Researcher: The target is the bacterial HTH-type transcriptional repressor SmtB: MNINIDVESSSLAMAALASPVRLQILLWLLDPRAHFPRQRDGDLVDDGVCVGFITEKVGLSQPTVSSHMKKMSEAGLVTGKRIGNWMFYKPDRTRLEDLGLKLTCASQTDPEASNAGQLATETVS

The starting nanobody, numbered sequentially along its chain, is: EVQLVESGGGLVQPGGSLRLSCAASGVTFSDYDMGWFRQAPGKGREFVATHDDYGGRDRTNYADSVKGRFTISRDNAGNSVYLQMNSLRAEDTAVYYCLFLEYPNGDYNNPKWYWGQGTQVTVSS

The two are predicted to dock like this:
């Protein structure tokens, strides 16, 4: 359907994923029950993973992890929810699916068919 | 400082059973959770099971891949956790790590994670 890719927003998403740390965190968030213990506050799936749990699992400082989460959030890859004084993060599955489908669709366009359609339109006009 | 000692690993045939034990020492807070992660060759540490009694309930949680085969239990008097592993499969081969989740400030969103040294489980046909 829509084969146009928003180059600016897609480039931001790709740049956000070009970090092994951010990619690893995103993969954990996509299957959080496989990678995190149960949280006492907030459900891993319904509320997301608390930045405190992400910090402990990745083993970096909390300001560094918060910076990574901000980059992913600004790229539309995760959404943050504040519960009390803590941020909980969920992956944006719709954004990821949309990006993947658009890239797949773009890879499948037939440049010969597109040129044929353009030539036919121009010939009639 | 919390120290964790795992035991009970070994070599077992497919379909066999093992019981892992983890004893915690140096525990200064009464508010903590215990559990198990595992790390297969070439993979990251993945969740297996947790046990907590938060809110006076005996709450257990299992990874989908082990549900119905593994049972976690906890000896509150000895600060110990156990993992009964039945119907073992080749894919259960991993180093199993005891996890101790401490909540030192009563902040359930910022736990301190402690790990044991790990115990090897090998399921070989």
């Amino acid at each position: 359907m829509n084969i146009n890719i928003d180059v600016e927003s897609s480039s931001l998403a790709m740049a956000a994923l070009a970090s092994p740390v951010r990619l690893q965190i995103l993969l954990w968030l996509l299957d959080p029950r496989a990678h995190f213990p149960r949280q006492r506050d907030g459900d891993l799936v319904d509320d997301g993973v608390c930045v405190g749990f992400i910090t402990e699992k990745v083993g970096l400082s909390q300001p560094t992890v918060s910076s990574h989460m901000k980059k992913m959030s600004e790229a539309g890859l995760v959404t943050g929810k504040r519960i009390g004084n803590w941020m909980f993060y969920k992956p944006d599955r719709t954004r990821l699916e949309d990006l993947g489908l658009k890239l797949t669709c773009a890879s499948q366009t037939d440049p010969e068919a597109s040129n044929a359609g353009q030539l036919a339109t121009e010939t009639v006009s | 400082e919390v120290q964790l000692v795992e035991s009970g690993g070994g070599l077992v045939q497919p379909g066999g059973s093992l019981r892992l034990s983890c004893a915690a020492s140096g525990v200064t807070f009464s508010d903590y959770d215990m559990g198990w992660f595992r790390q297969a060759p070439g993979k990251g540490r993945e969740f297996v099971a947790t046990h907590d009694d938060y809110g006076g309930r005996d709450r257990t949680n299992y990874a989908d891949s082990v549900k119905g085969r593994f049972t976690i239990s906890r000896d509150n008097a000895g600060n110990s956790v156990y993992l009964q592993m039945n119907s073992l499969r080749a894919e259960d081969t991993a180093v199993y790590y005891c996890l101790f989740l401490e909540y030192p400030n009563g902040d359930y969103n910022n736990p301190k994670w402690y790990w044991g040294q790990g115990t090897q489980v090998t399921v070989s046909s």

Modeller: Every structure and binding outcome here comes from computation rather than experiment.

Researcher: What does N109M, in the binder's CDR3, do?

Modeller: Predicted binding is reduced. Asn109 sits against the target's Asp41, Cys50, Trp86 and Phe88, whereas the methionine candidate has no reliable placement. A short, polar amide may suit this partly aromatic, partly charged site better than a longer hydrophobic chain. The starting design remains the parent sequence.

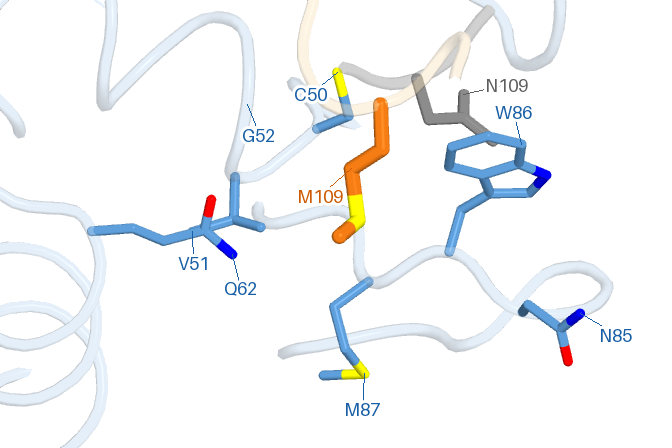
N109M is shown near target residues including Cys50, Gln62 and Trp86, with the old side chain gray, the new one orange and the target's residues blue. Here and below, any dashes link polar atoms that lie close in one sampled model; the text follows the consensus of the predictions, so the two can differ.

Researcher: And N109S, at the same position?

Modeller: It greatly reduces predicted binding, leaving the complex uncertain. Serine is polar but shorter, and probably cannot span the surface that asparagine covers. With methionine also losing ground, the site seems to favor asparagine's particular size and shape.

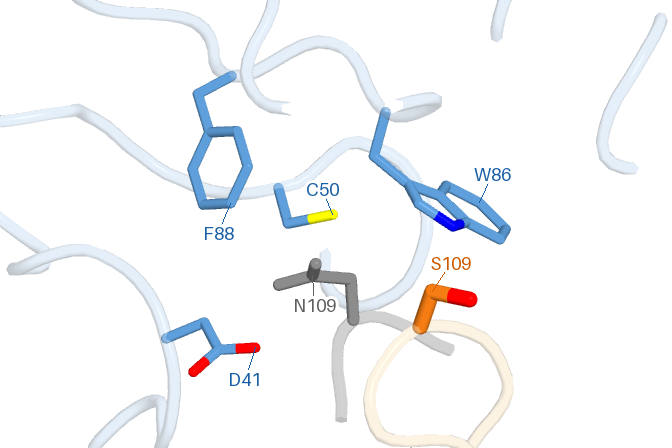
N109S is overlaid on the parent's pose beside the target's Asp41, Cys50, Trp86 and Phe88.

Researcher: How does W113N, further along CDR3, fare?

Modeller: Predicted binding is sharply reduced. Trp113 spreads its indole across the target's Pro37, Phe53 and Glu56. Asparagine offers far less surface to the proline and phenyl rings, which may be why no convincing arrangement emerges.

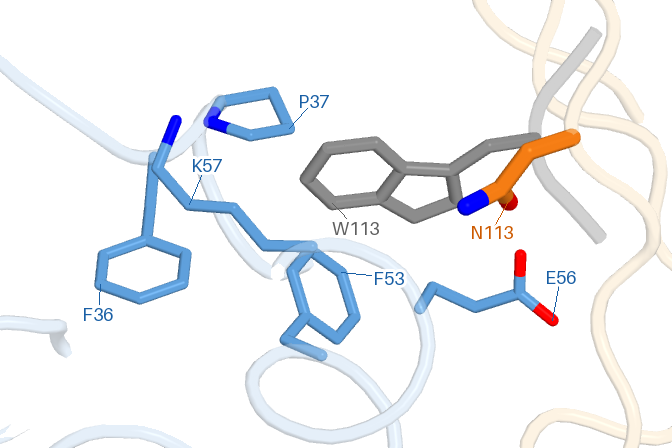
W113N is superimposed on the parent's pose among the target's Phe36, Pro37, Phe53, Glu56 and Lys57.

Researcher: What about D31G in CDR1?

Modeller: There is a large reduction in predicted binding. Asp31 forms a salt bridge with the target's Arg40, and the glycine candidate cannot be placed with confidence. Glycine removes the negative charge and loosens the backbone, and either could contribute.

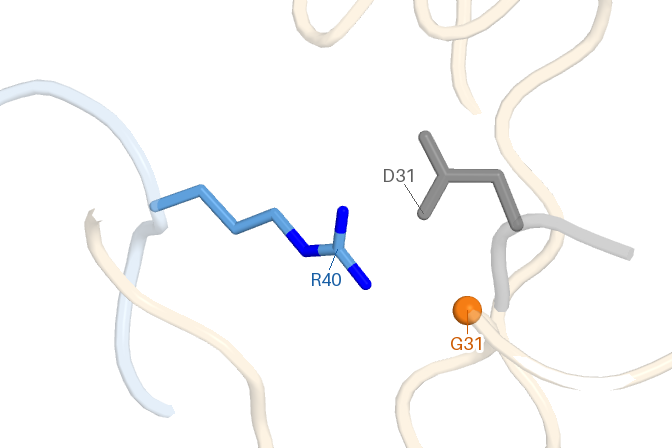
D31G is laid onto the parent's pose next to the target's Arg40.

Researcher: What happens with D33E, also in CDR1?

Modeller: Predicted binding is greatly reduced. Asp33 makes another salt bridge to the target's Arg40. Glutamate keeps the charge, yet gives no dependable complex. Its extra methylene probably moves the carboxylate out of position, suggesting that reach matters alongside charge.

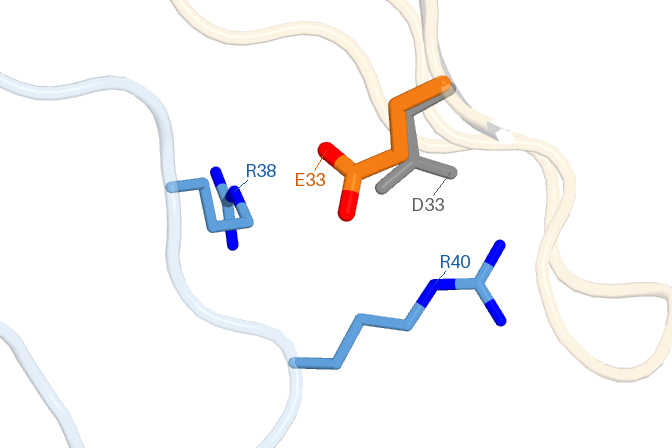
D33E is overlaid on the parent's pose with the target's Arg38 and Arg40.

Researcher: And L99G, at the start of CDR3?

Modeller: This candidate has much reduced predicted binding. Leu99 rests against the target's Pro37, as do the binder's Phe37, Phe47, Thr50, Leu101 and Trp113. Glycine likely leaves a gap in this largely nonpolar enclosure, though the new structure is too uncertain to confirm that.

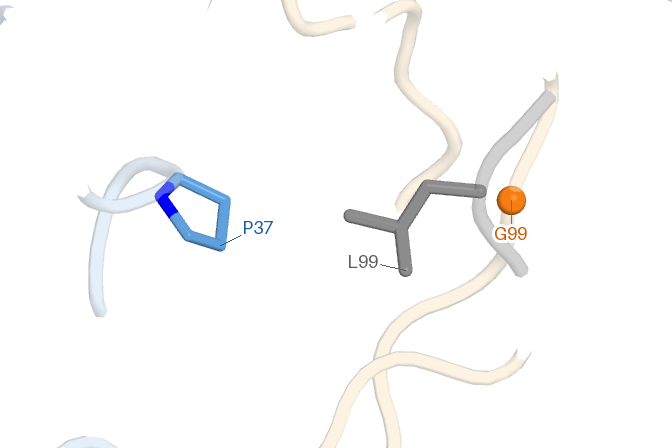
L99G is superimposed on the parent's pose beside the target's Pro37.

Researcher: What comes of D107S in CDR3?

Modeller: Predicted binding is strongly reduced. Asp107 both touches and hydrogen-bonds to the target's Trp86. With serine, no clear binding arrangement remains. Its shorter, neutral side chain may be unable to reproduce aspartate's interaction.

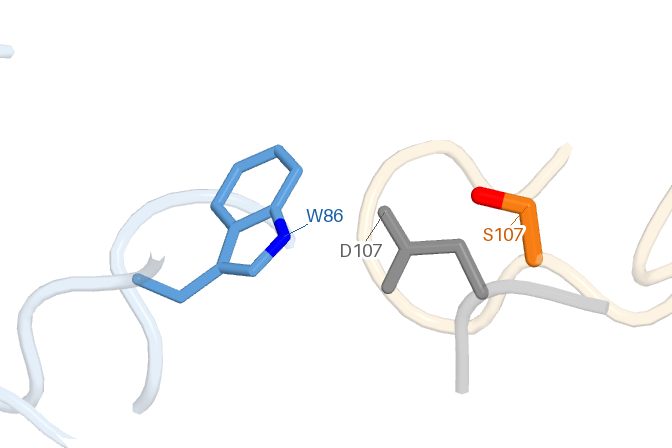
D107S is laid onto the parent's pose near the target's Trp86.

Researcher: How about G55R in CDR2?

Modeller: Predicted binding is improved. Neither glycine nor arginine makes a consistent target contact here, but other contacts shift. The binder's Asp53 gains a backbone hydrogen bond to the target's Arg40, while the target's Arg38 gains packing from binder Arg59 and a hydrogen bond from binder Asn61. Binder Arg45 loses its backbone hydrogen bond to target Lys57, and binder Phe47 loses contact with target Phe36.

Replacing a flexible glycine may settle CDR2 into a useful shape, although no direct contact explains the gain. G55R joins the parent sequence.

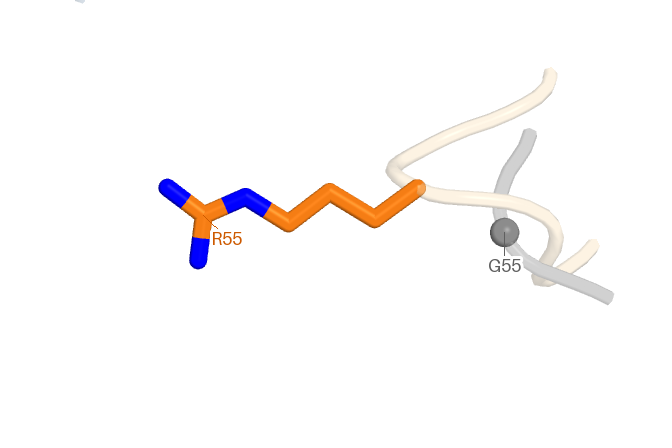
G55R is shown with no target residue close enough to be drawn.

Researcher: On that parent, what does D53W in CDR2 do?

Modeller: It reduces predicted binding severely. Asp53 engages the target's Arg40 through a salt bridge, packing and a backbone hydrogen bond. Tryptophan removes the charge and adds a bulky ring, plausibly disrupting that arrangement, and the candidate has no trustworthy placement.

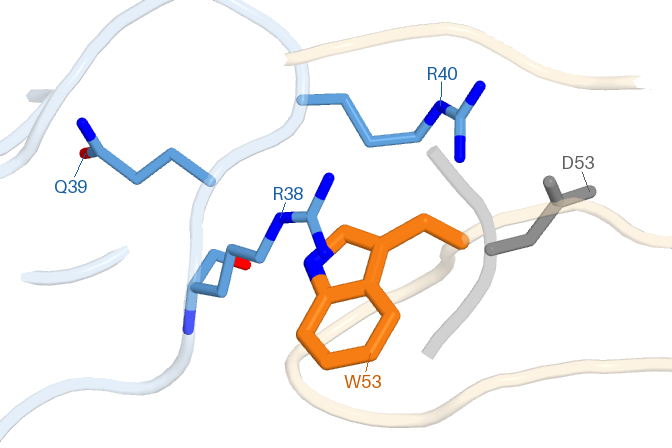
D53W appears beside the target's Arg38, Gln39 and Arg40.

Researcher: And L101M in CDR3?

Modeller: Predicted binding is greatly improved. Methionine lies against the target's Pro37, just as leucine does. Elsewhere, binder Arg45 and Phe47 recover their contacts with target Lys57 and Phe36, and binder Tyr108 gains packing against target Asp41. Packing is lost between binder Phe47 and target Ala34, binder Leu99 and target Pro37, and binder Trp113 and target Phe36.

The unbranched, flexible methionine may mold around the proline better and let its neighbors settle, though the contacts alone do not explain so large a gain. The parent sequence now carries G55R and L101M.

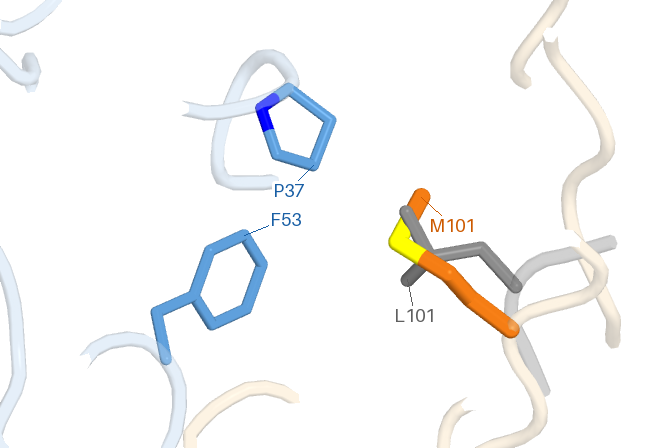
L101M is shown with the target's Pro37 and Phe53.

Researcher: What does D31G do in this background?

Modeller: Again, predicted binding is greatly reduced. Asp31 still pairs with the target's Arg40 in the parent, and without it the complex is poorly defined. The two retained mutations apparently do not make this aspartate dispensable.

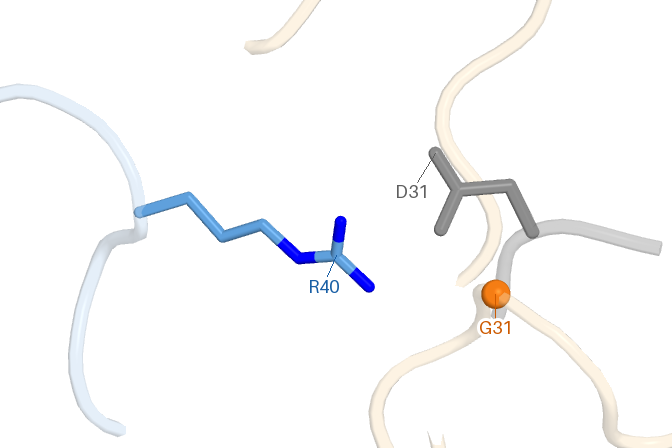
D31G is overlaid on the updated parent's pose beside the target's Arg40.

Researcher: How does N110I in CDR3 fare?

Modeller: Predicted binding is essentially unchanged. Asparagine and isoleucine both lean on the target's Trp86, so that contact seems not to need an amide. Binder Phe47 and Leu99 regain packing against target Ala34 and Pro37, respectively, without a clear net benefit. The parent sequence keeps Asn110.

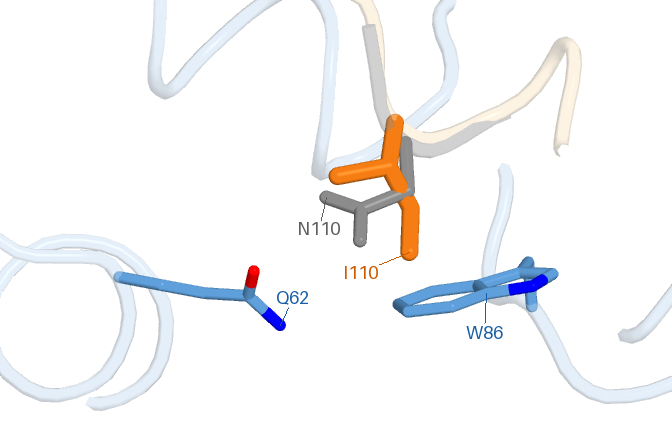
N110I appears near the target's Gln62 and Trp86.

Researcher: What about L99F in CDR3?

Modeller: The reduction in predicted binding is large. Leu99 now only grazes the target's Pro37, yet phenylalanine leaves the binder without a reliable position. Its rigid ring may crowd the neighboring side chains. Given the earlier glycine result, this position seems to need intermediate bulk, even when its direct contact is slight.

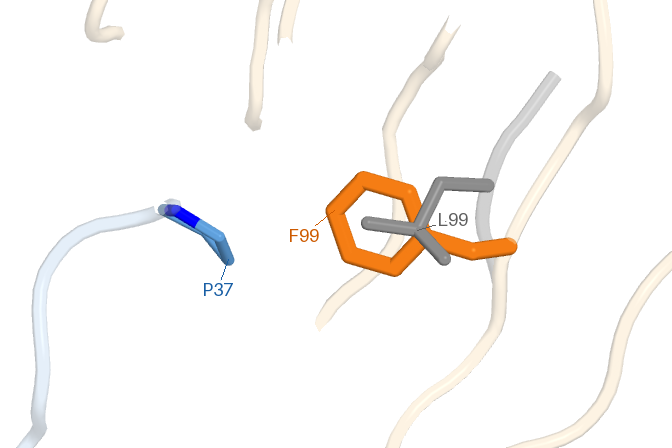
L99F is shown beside the target's Pro37.

Researcher: And W113L in CDR3?

Modeller: It sharply reduces predicted binding. In this parent, Trp113 touches the target's Pro37, Phe53, Glu56 and Lys57, with a backbone hydrogen bond to Glu56. The leucine candidate's contacts are uncertain. Hydrophobic character alone seems insufficient to replace the broad, flat indole.

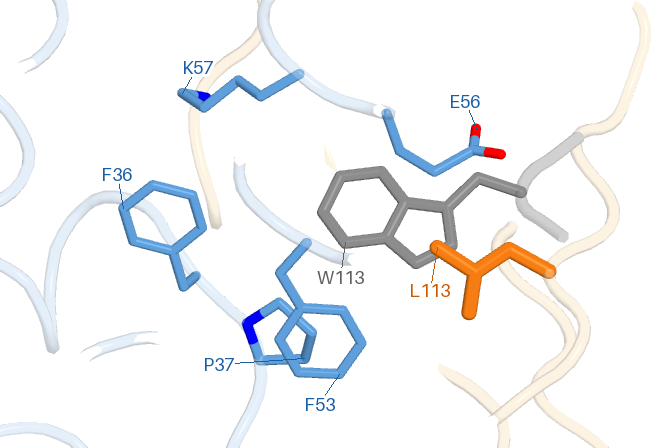
W113L appears among the target's Phe36, Pro37, Phe53, Glu56 and Lys57.

Researcher: What does W113Y give?

Modeller: Predicted binding is greatly reduced here too, with no well-defined complex. Tyrosine is aromatic, but has a smaller ring and a hydroxyl at its tip. Together, asparagine, leucine and tyrosine suggest that the target patch around Pro37 and Phe53 needs tryptophan's full size and shape.

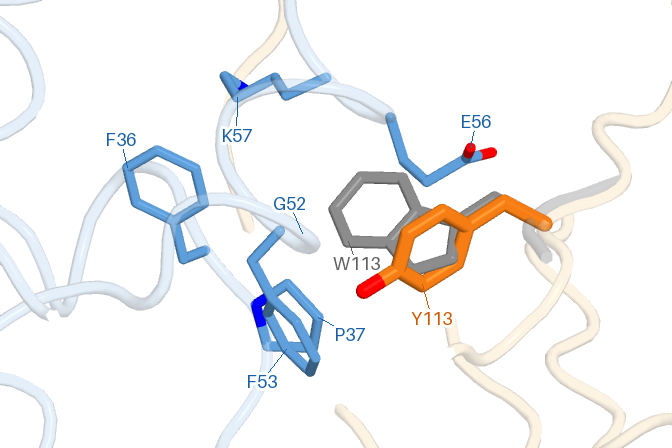
W113Y is laid onto the parent's pose with the target's Phe36, Pro37, Gly52, Phe53, Glu56 and Lys57.

Researcher: How about Y54K in CDR2?

Modeller: That leaves predicted binding about unchanged. Tyr54 only brushes the target's Arg40. Lysine packs against it, but brings two positive charges close together. Binder Thr60 gains a backbone hydrogen bond to target Arg38, which loses its packing with binder Arg59 and its hydrogen bond with binder Asn61. Binder Asp53 also loses its backbone hydrogen bond to target Arg40. These changes may roughly cancel, and the parent sequence keeps Tyr54.

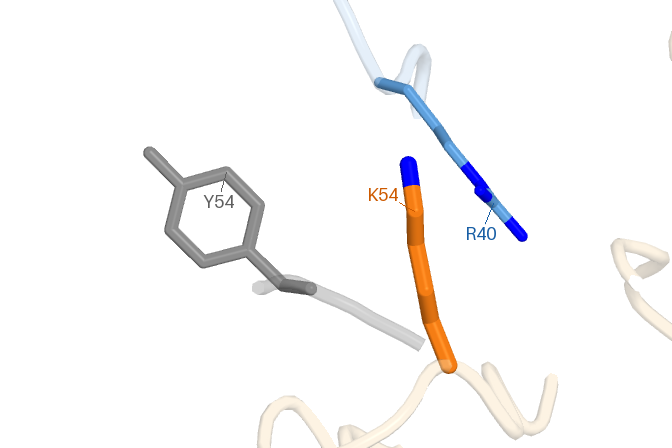
Y54K is shown near the target's Arg40, with the old binder laid onto the new pose.

Researcher: What happens with D107P in CDR3?

Modeller: Predicted binding is heavily reduced. Asp107 still contacts and hydrogen-bonds to the target's Trp86, while the proline candidate has no credible placement. Proline lacks a polar side chain and restricts the backbone. Since serine also fares poorly, losing the carboxylate is a plausible shared cause.

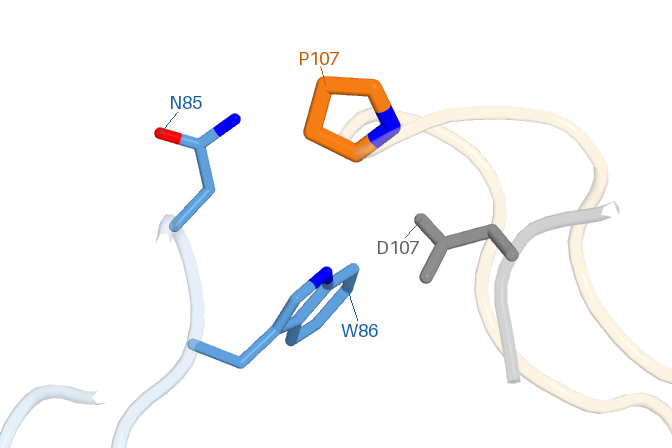
D107P is superimposed on the parent's pose beside the target's Asn85 and Trp86.

Researcher: Which design is best overall?

Modeller: The one carrying G55R and L101M. Its predicted binding is greatly improved over the start, and its interface is modelled with moderate confidence. Its sequence is: EVQLVESGGGLVQPGGSLRLSCAASGVTFSDYDMGWFRQAPGKGREFVATHDDYRGRDRTNYADSVKGRFTISRDNAGNSVYLQMNSLRAEDTAVYYCLFMEYPNGDYNNPKWYWGQGTQVTVSS

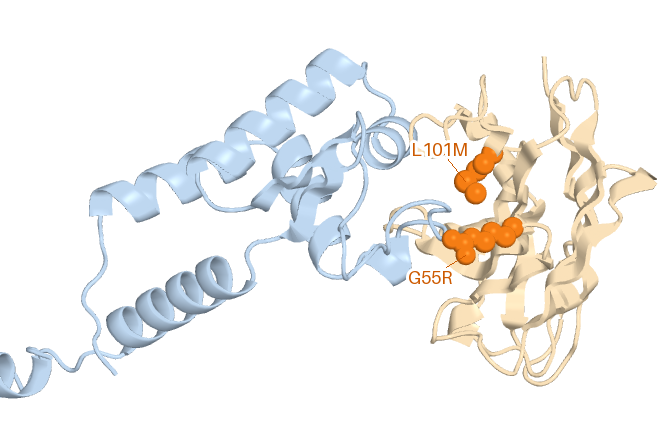
The whole final complex shows the target in pale blue and the binder in pale orange, with the G55R and L101M side chains as orange spheres.

Researcher: What does this target want from a binder?

Modeller: The predictions favor short acidic side chains around the target's Arg40, supplied by binder Asp31, Asp33 and Asp53. Around the target's Pro37, they favor closely fitted nonpolar residues on the binder: methionine at 101, leucine at 99 and tryptophan at 113, which also covers target Phe53. The binder's framework Phe37 and Phe47 line this patch too, though no mutation tests them. At the target's Trp86, the preferred binder residues are Asp107 for hydrogen bonding and Asn109 for a compact fit. Away from direct contact, arginine is favored over glycine at binder position 55.

Binder positions 54 and 110 tolerate lysine and isoleucine, respectively, without a predicted gain. The predictions argue against removing the contacting aspartates, lengthening Asp33, making Leu99 or Asn109 larger or smaller, and replacing Trp113 with a smaller side chain, even an aromatic one.